User: The target is a Streptomyces transcriptional regulator with an XRE-family helix-turn-helix domain, possibly only one domain of the protein.

Target sequence: MKMRAARRTARLTQQQLADRIECEVKSISRWENGYRAPDLNDLIRIADALGVPLADLVRDPAAGAGDPPAAGR

Starting nanobody, numbered sequentially like the target: QVQLQESGGGLVQAGGSLRLSCAASGRTLSTFSVGWFRQAPGKEREFVAAIRSSDGSTNYADSVKGRFTISRDNAKNTVYLQMNSLKPEDTAVYYCAAVDLSSPSIYYLYWGQGTQVTVSS

Here is the predicted structure of the unmutated complex.
């Protein structure tokens, strides 16, 4: 998952990220392991804490990555 | 697969108010988290406000806290941004954005086409 990769690139533990965005560490763990989806609020706070653009954590379907807007490709 | 259409922009004097609407079609927003971003000329697109799908909690950029309010109307499949006490620095194209939360592995972000807000001094 892109969030785990970005966190590890920033050299942060799950606890350190949780402290920065003021959430429980189990929330980070559940998001990274796919047991719970973060929403836009969470993704923005994570991106800020990691010093990365939001685009590192999400995919733009108009770029053809798995859900094209048109019927062809 | 979801279309987002913003409306409600326009020209307003400083101190005035506008309400932006983001109407979704193609899918209901029940599995999406929705927010607003803005882009002023010569600047990067910046976060303004977002609303959590599960409990309705909100998050705001510091520059708009206390002046802007985001809300959701699930029956109308629409998200609103109430903008009060507008300042010239609020002038920008405002974009609605929605994150598809239905896949826990990959989060897709959809953008609207934008609506212009111009605040004159």
């Amino acid at each position: 998952m892109k969030m785990r990769a970005a966190r590890r690139t920033a050299r942060l533990t799950q606890q350190q990220l949780a402290d920065r965005i003021e959430c429980e560490v189990k929330s980070i763990s559940r998001w990274e392991n796919g047991y719970r989806a973060p929403d836009l609020n969470d993704l923005i706070r994570i991106a800020d804490a990691l010093g990365v653009p939001l685009a590192d954590l999400v995919r733009d379907p108009a770029a053809g990555a798995g859900d094209p807007p048109a019927a062809g490709r | 697969q979801v279309q987002l259409q913003e409306s409600g922009g326009g020209l307003v004097q400083a101190g005035g108010s506008l309400r932006l609407s983001c109407a979704a079609s193609g899918r209901t927003l029940s599995t999406f988290s929705v927010g607003w971003f803005r882009q002023a000329p010569g600047k990067e697109r910046e976060f303004v406000a977002a609303i959590r799908s599960s409990d309705g909690s909100t998050n705001y950029a510091d520059s708009v806290k206390g002046r802007f309010t985001i809300s959701r109307d699930n029956a109308k499949n629409t998200v609103y941004l109430q903008m009060n006490s507008l300042k010239p620095e609020d002038t920008a194209v405002y974009y609605c954005a929605a994150v598809d939360l239905s896949s826990p592995s990959i989060y897709y972000l959809y953008w609207g086409q934008g609506t212009q807000v111009t605040v004159s001094s």

How does it sit?

Expert: It has no reliably predicted placement, so none of its residues has known contacts. All structures and outcomes here are computed, not measured.

User: The first mutant swaps S33H into the binder's CDR1. Does that weaken or strengthen the predicted grip?

Expert: It weakens it. The placement stays uncertain, so no contact explains why.

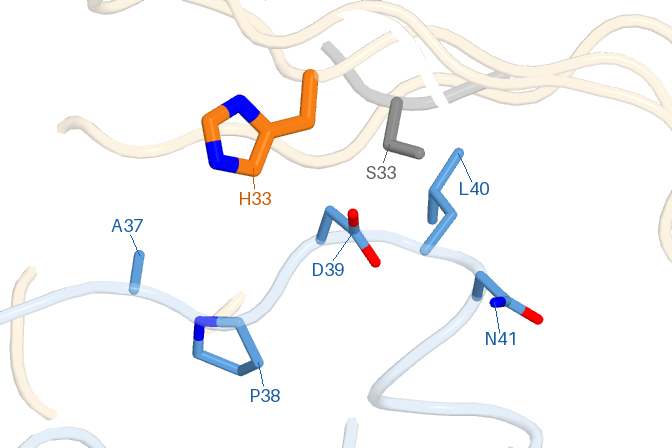
S33H near target D39, L40 and N41, with the old side chain gray, the new one orange and target residues blue. Throughout, dashed lines are the polar contacts of just the one model drawn; the description keeps to bonds found in a majority of the models.

User: True or false: T58N, in CDR2, is predicted to bind less tightly than the starting design.

Expert: False; predicted binding is roughly equal. One small polar residue replaces another, and the binder remains unsettled.

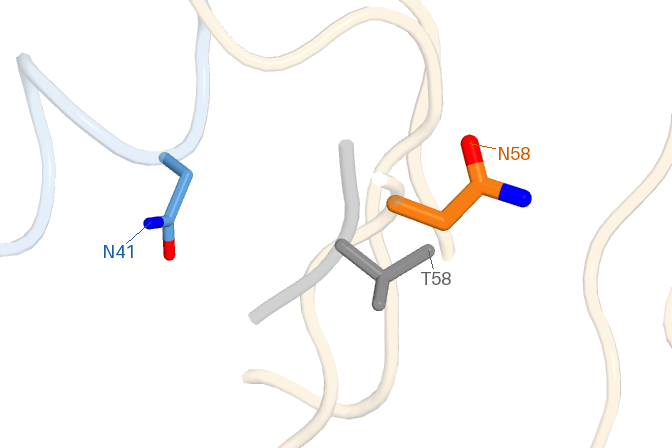
T58N with target N41.

User: Is pairing S33D in CDR1 with L101D in CDR3 enhancing, neutral or detrimental for predicted affinity?

Expert: Detrimental. The pair adds two negative charges, but no clear binding mode emerges and neither swap can be blamed alone.

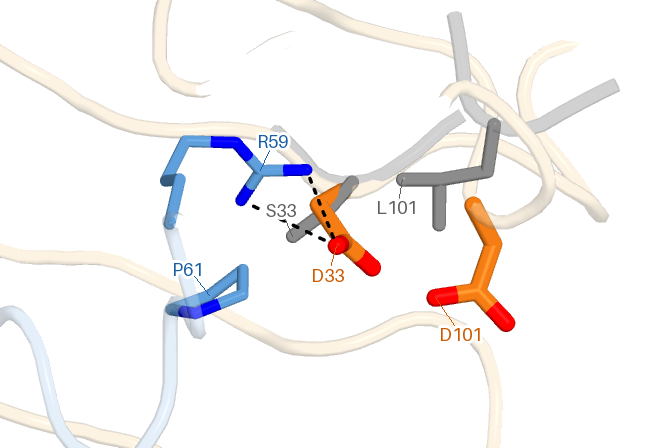
S33D and L101D with target R59 and P61, the old binder overlaid on the new pose.

User: What is the predicted consequence of Y107E, in CDR3?

Expert: Decline. An aromatic ring gives way to a charged side chain, though without a dependable structure the cause is unclear.

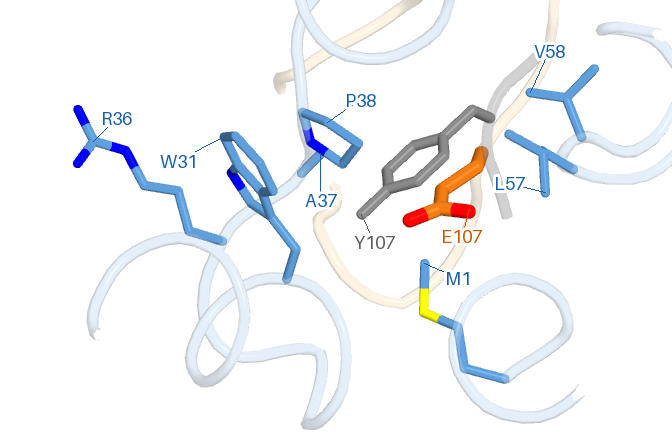
Y107E with target M1, W31, P38 and L57.

User: Does S33A, which removes the CDR1 serine's hydroxyl, weaken or strengthen the modelled grip?

Expert: It weakens it, and the placement is still unresolved. Both larger and smaller replacements fare worse, hinting that serine itself suits this position.

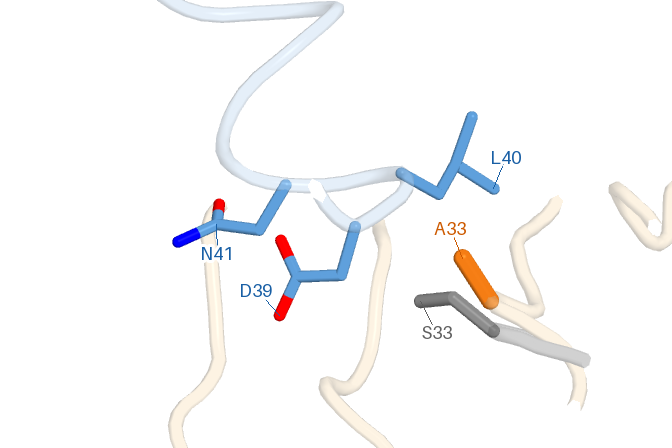
S33A with target D39, L40 and N41.

User: True or false: P104A, in CDR3, lowers predicted affinity.

Expert: False; it is about equal. The model does now place A104 against target G34, but without a clear gain, so the swap is not kept.

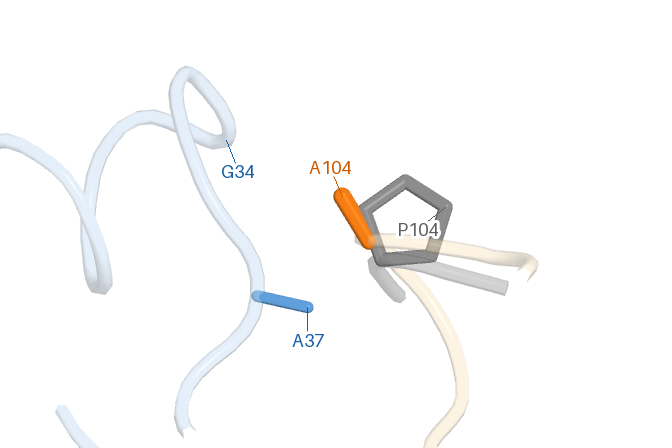
P104A with target G34 and A37.

User: How would you classify the predicted effect of N59Q, in CDR2?

Expert: Neutral. The amide reaches one carbon farther, with no identifiable partner on the target.

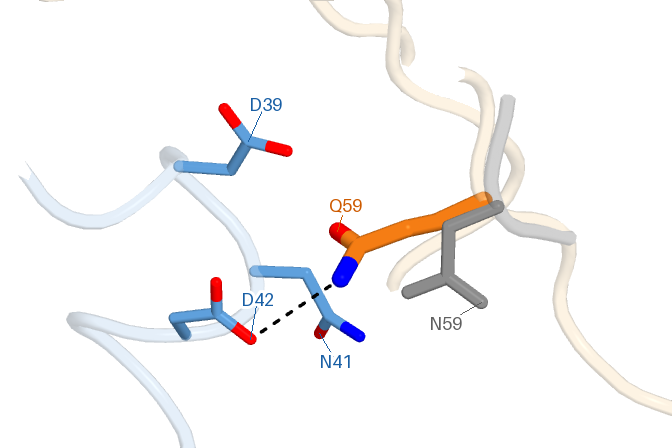
N59Q with target D39, N41 and D42, the old binder overlaid on the new pose.

User: What verdict describes the computed effect of Y108H, in CDR3?

Expert: Decline. Histidine offers a smaller, more polar ring, but the geometry is too uncertain to say whether that matters.

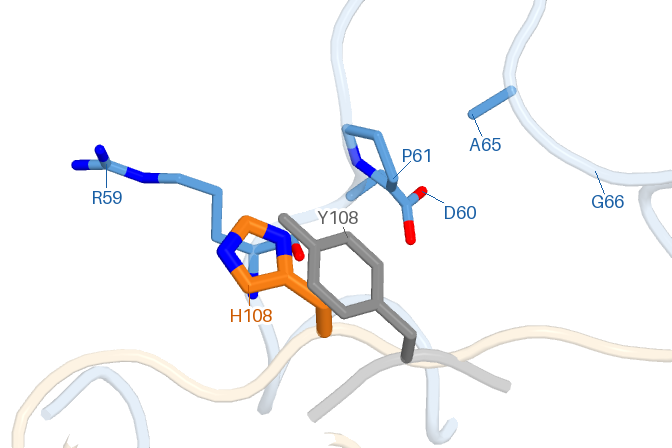
Y108H with target R59, D60 and P61.

User: R52N removes a positive charge from CDR2. Is the expected grip weaker or stronger?

Expert: Neither; it is essentially unchanged, with no settled position on the target. The starting nanobody remains the best design so far.

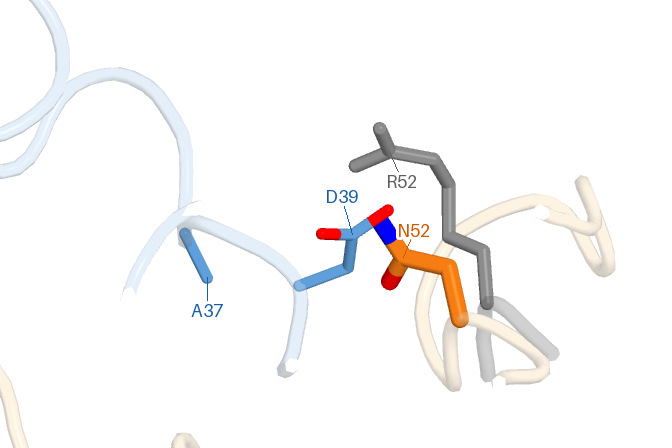
R52N with target A37 and D39, the old binder overlaid on the new pose.

User: True or false: Y107W, replacing a CDR3 tyrosine with no established contacts, is predicted to bind less tightly.

Expert: False; it is predicted to bind far more tightly and becomes the best design so far. The binder now has a defined placement. W107 lies against target M3, W31, A37, P38 and L43, while its backbone hydrogen-bonds to the backbone of target R59. The broad indole probably fills this hydrophobic patch better than tyrosine, and such a patch would also suit glutamate poorly.

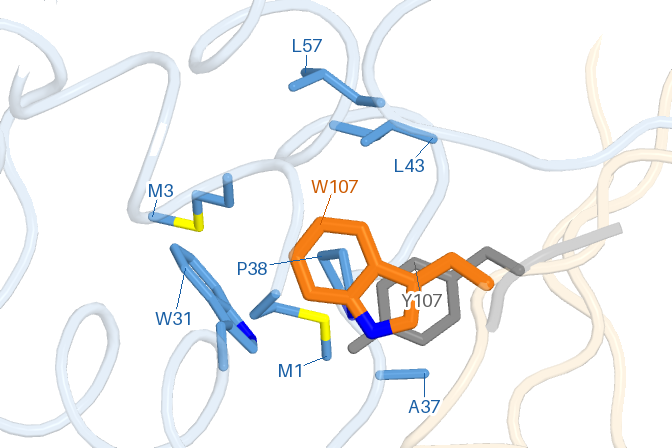
Y107W with target M3, W31, A37, P38 and L43.

User: In this new background, binder R52 touches target D39, forms salt bridges with D39 and D42, and lies near the like-charged R45. Is R52T predicted to be enhancing, neutral or detrimental?

Expert: Strongly detrimental. T52 still touches target D39, but both salt bridges vanish. Binder S33 loses its contact with D39 and its hydrogen bond to the L40 backbone, and binder F37 leaves L40, although L101 gains target L43. The arginine's charge probably secures this acidic edge. R52N may have been harmless because that design had no settled interface to lose.

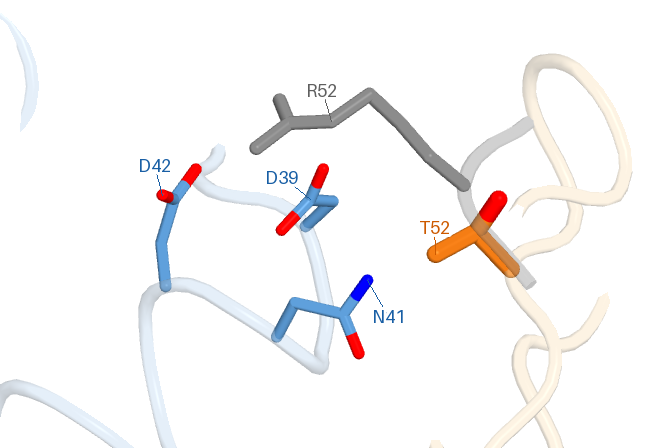
R52T with target D39, N41 and D42.

User: Binder W107 covers target M3, W31, A37, P38 and L43. What is predicted for W107M?

Expert: Decline. M107 keeps the backbone hydrogen bond and touches target M1, P38 and L43, but loses M3, W31 and A37. Binder V99 picks up L43. A flexible hydrophobic chain apparently cannot replace the wide, flat ring.

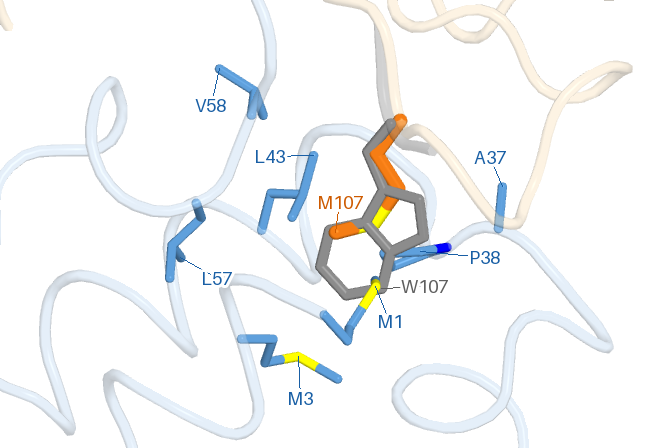
W107M with target M1, M3, P38 and L43.

User: Binder L101, in CDR3, rests on target A37 and D39. Does L101H weaken or strengthen the predicted grip?

Expert: It weakens it greatly. H101 touches target P38 and D39 and hydrogen-bonds to the P38 backbone, giving up A37, while binder V99 gains L43. These contacts do not readily explain so large a drop. Partly burying a polar ring may cost more than the new bond repays.

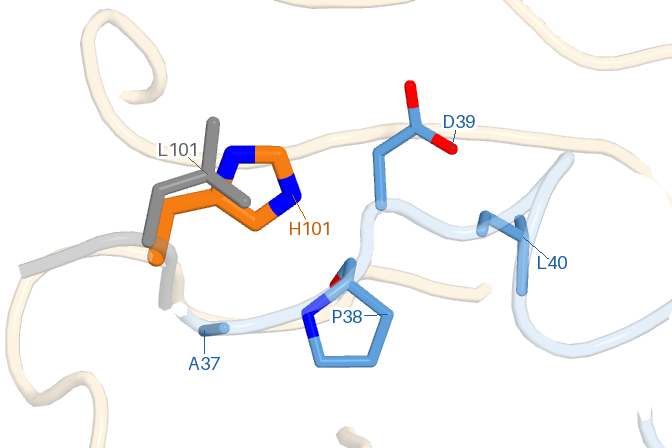
L101H with target A37, P38 and D39.

User: Binder V99, also in CDR3, touches only target L40. True or false: V99L is expected to bind less tightly than the best design so far.

Expert: False; tighter binding is predicted, and V99L is carried forward with Y107W. L99 reaches target P38, D39 and L43 as well as L40. Binder W107 gains target V58, while it and L101 both lose A37. The longer side chain probably fills space that valine leaves open beside the target's leucines.

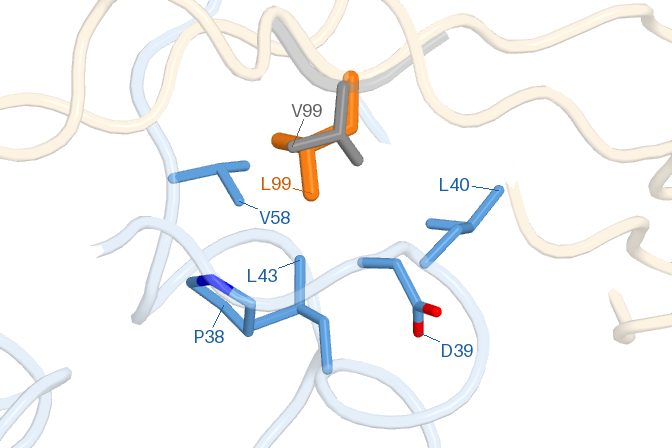
V99L with target P38, D39, L40 and L43.

User: The next mutant combines S53M and P104A. Binder S53, in CDR2, has no persistent contact, while P104 lies along target G34, Y35, R36 and A37. How do you classify the predicted effect?

Expert: Enhancing, so both swaps join the best design so far. M53 has no lasting contact either, and A104 keeps only G34 and R36. Binder A50 gains target L40, L101 touches D39, and W107 loses V58. The loops may settle differently, but the contacts give no clear reason. Neither swap earns the credit alone, since P104A by itself was neutral in a different background and S53M never appears separately.

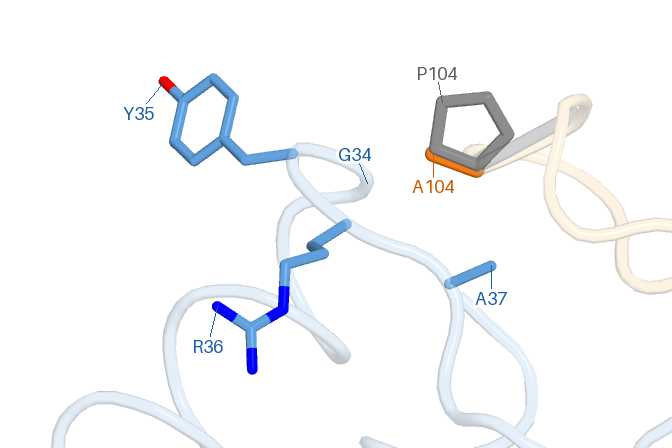
P104A with target G34, Y35, R36 and A37.

User: Binder N59 sits against target N41. What verdict sums up the prediction for N59L?

Expert: Decline, and a steep one. L59 still touches N41, but binder S33 loses target D39. A polar amide plausibly suits this asparagine neighbor better than a hydrocarbon does. That fits the neutral N59Q, though that mutant's uncertain placement makes it weak evidence.

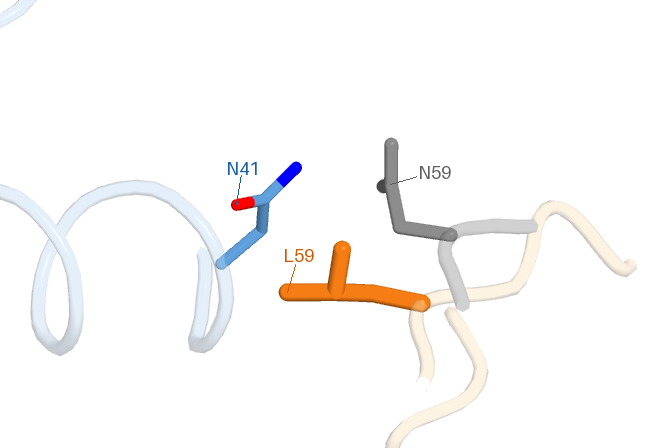
N59L with target N41.

User: Binder W107 now contacts target M1, M3, W31, P38, L43 and L57, alongside its backbone bond to R59. Does W107G weaken or strengthen the modelled grip?

Expert: It weakens it greatly. G107 retains only the backbone bond. Binder A104 loses target R36, I106 shifts from target R59 to P38, and R52 comes near the like-charged R36. A new contact between binder Y95 and target P69 does not compensate. Since glycine and methionine both keep the backbone bond, tryptophan's advantage most likely lies in its side chain.

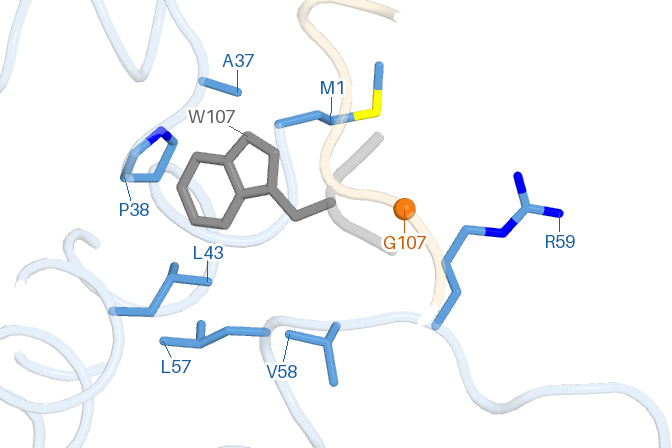
W107G with target M1, P38, L43, L57 and R59.

User: Which design is best overall?

Expert: The one carrying S53M, V99L, P104A and Y107W. It is predicted to bind far better than the start, with a confidently modelled interface.

Final sequence: QVQLQESGGGLVQAGGSLRLSCAASGRTLSTFSVGWFRQAPGKEREFVAAIRMSDGSTNYADSVKGRFTISRDNAKNTVYLQMNSLKPEDTAVYYCAALDLSSASIWYLYWGQGTQVTVSS

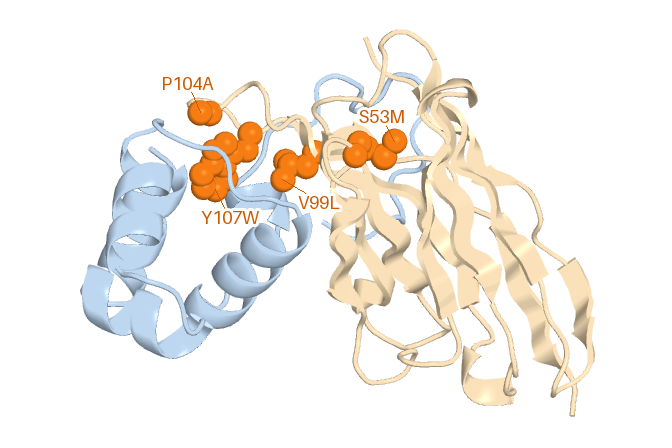
The whole final complex, with the target pale blue, the binder pale orange and side chains that differ from the start as orange spheres.

User: What does this target want from a binder?

Expert: Above all, the predictions favor a large aromatic side chain, specifically tryptophan, at binder position 107, covering target M1, M3, W31, P38, L43 and L57. They also favor leucine at 99, against target D39, L40 and L43. Binder framework residues F37 and F47 extend the hydrophobic contact, both touching target I44 and F37 also reaching L40 and L54.

Binder residues 106 to 110 run along the target's V58 to P61 loop, with W107 and L109 each forming a backbone hydrogen bond to target R59. On the polar side, the predictions favor binder R52 for its salt bridge to target D39, a small serine at 33 bonded to the target L40 backbone, and an amide at 59 beside target N41. M53 and A104 are supported only as a pair.

They disfavor shrinking or charging position 107, losing the charge at 52 once the binder is seated, putting leucine at 59, and replacing S33, L101 or Y108 with histidine. An extra hydrogen bond or contact does not by itself mean better predicted binding.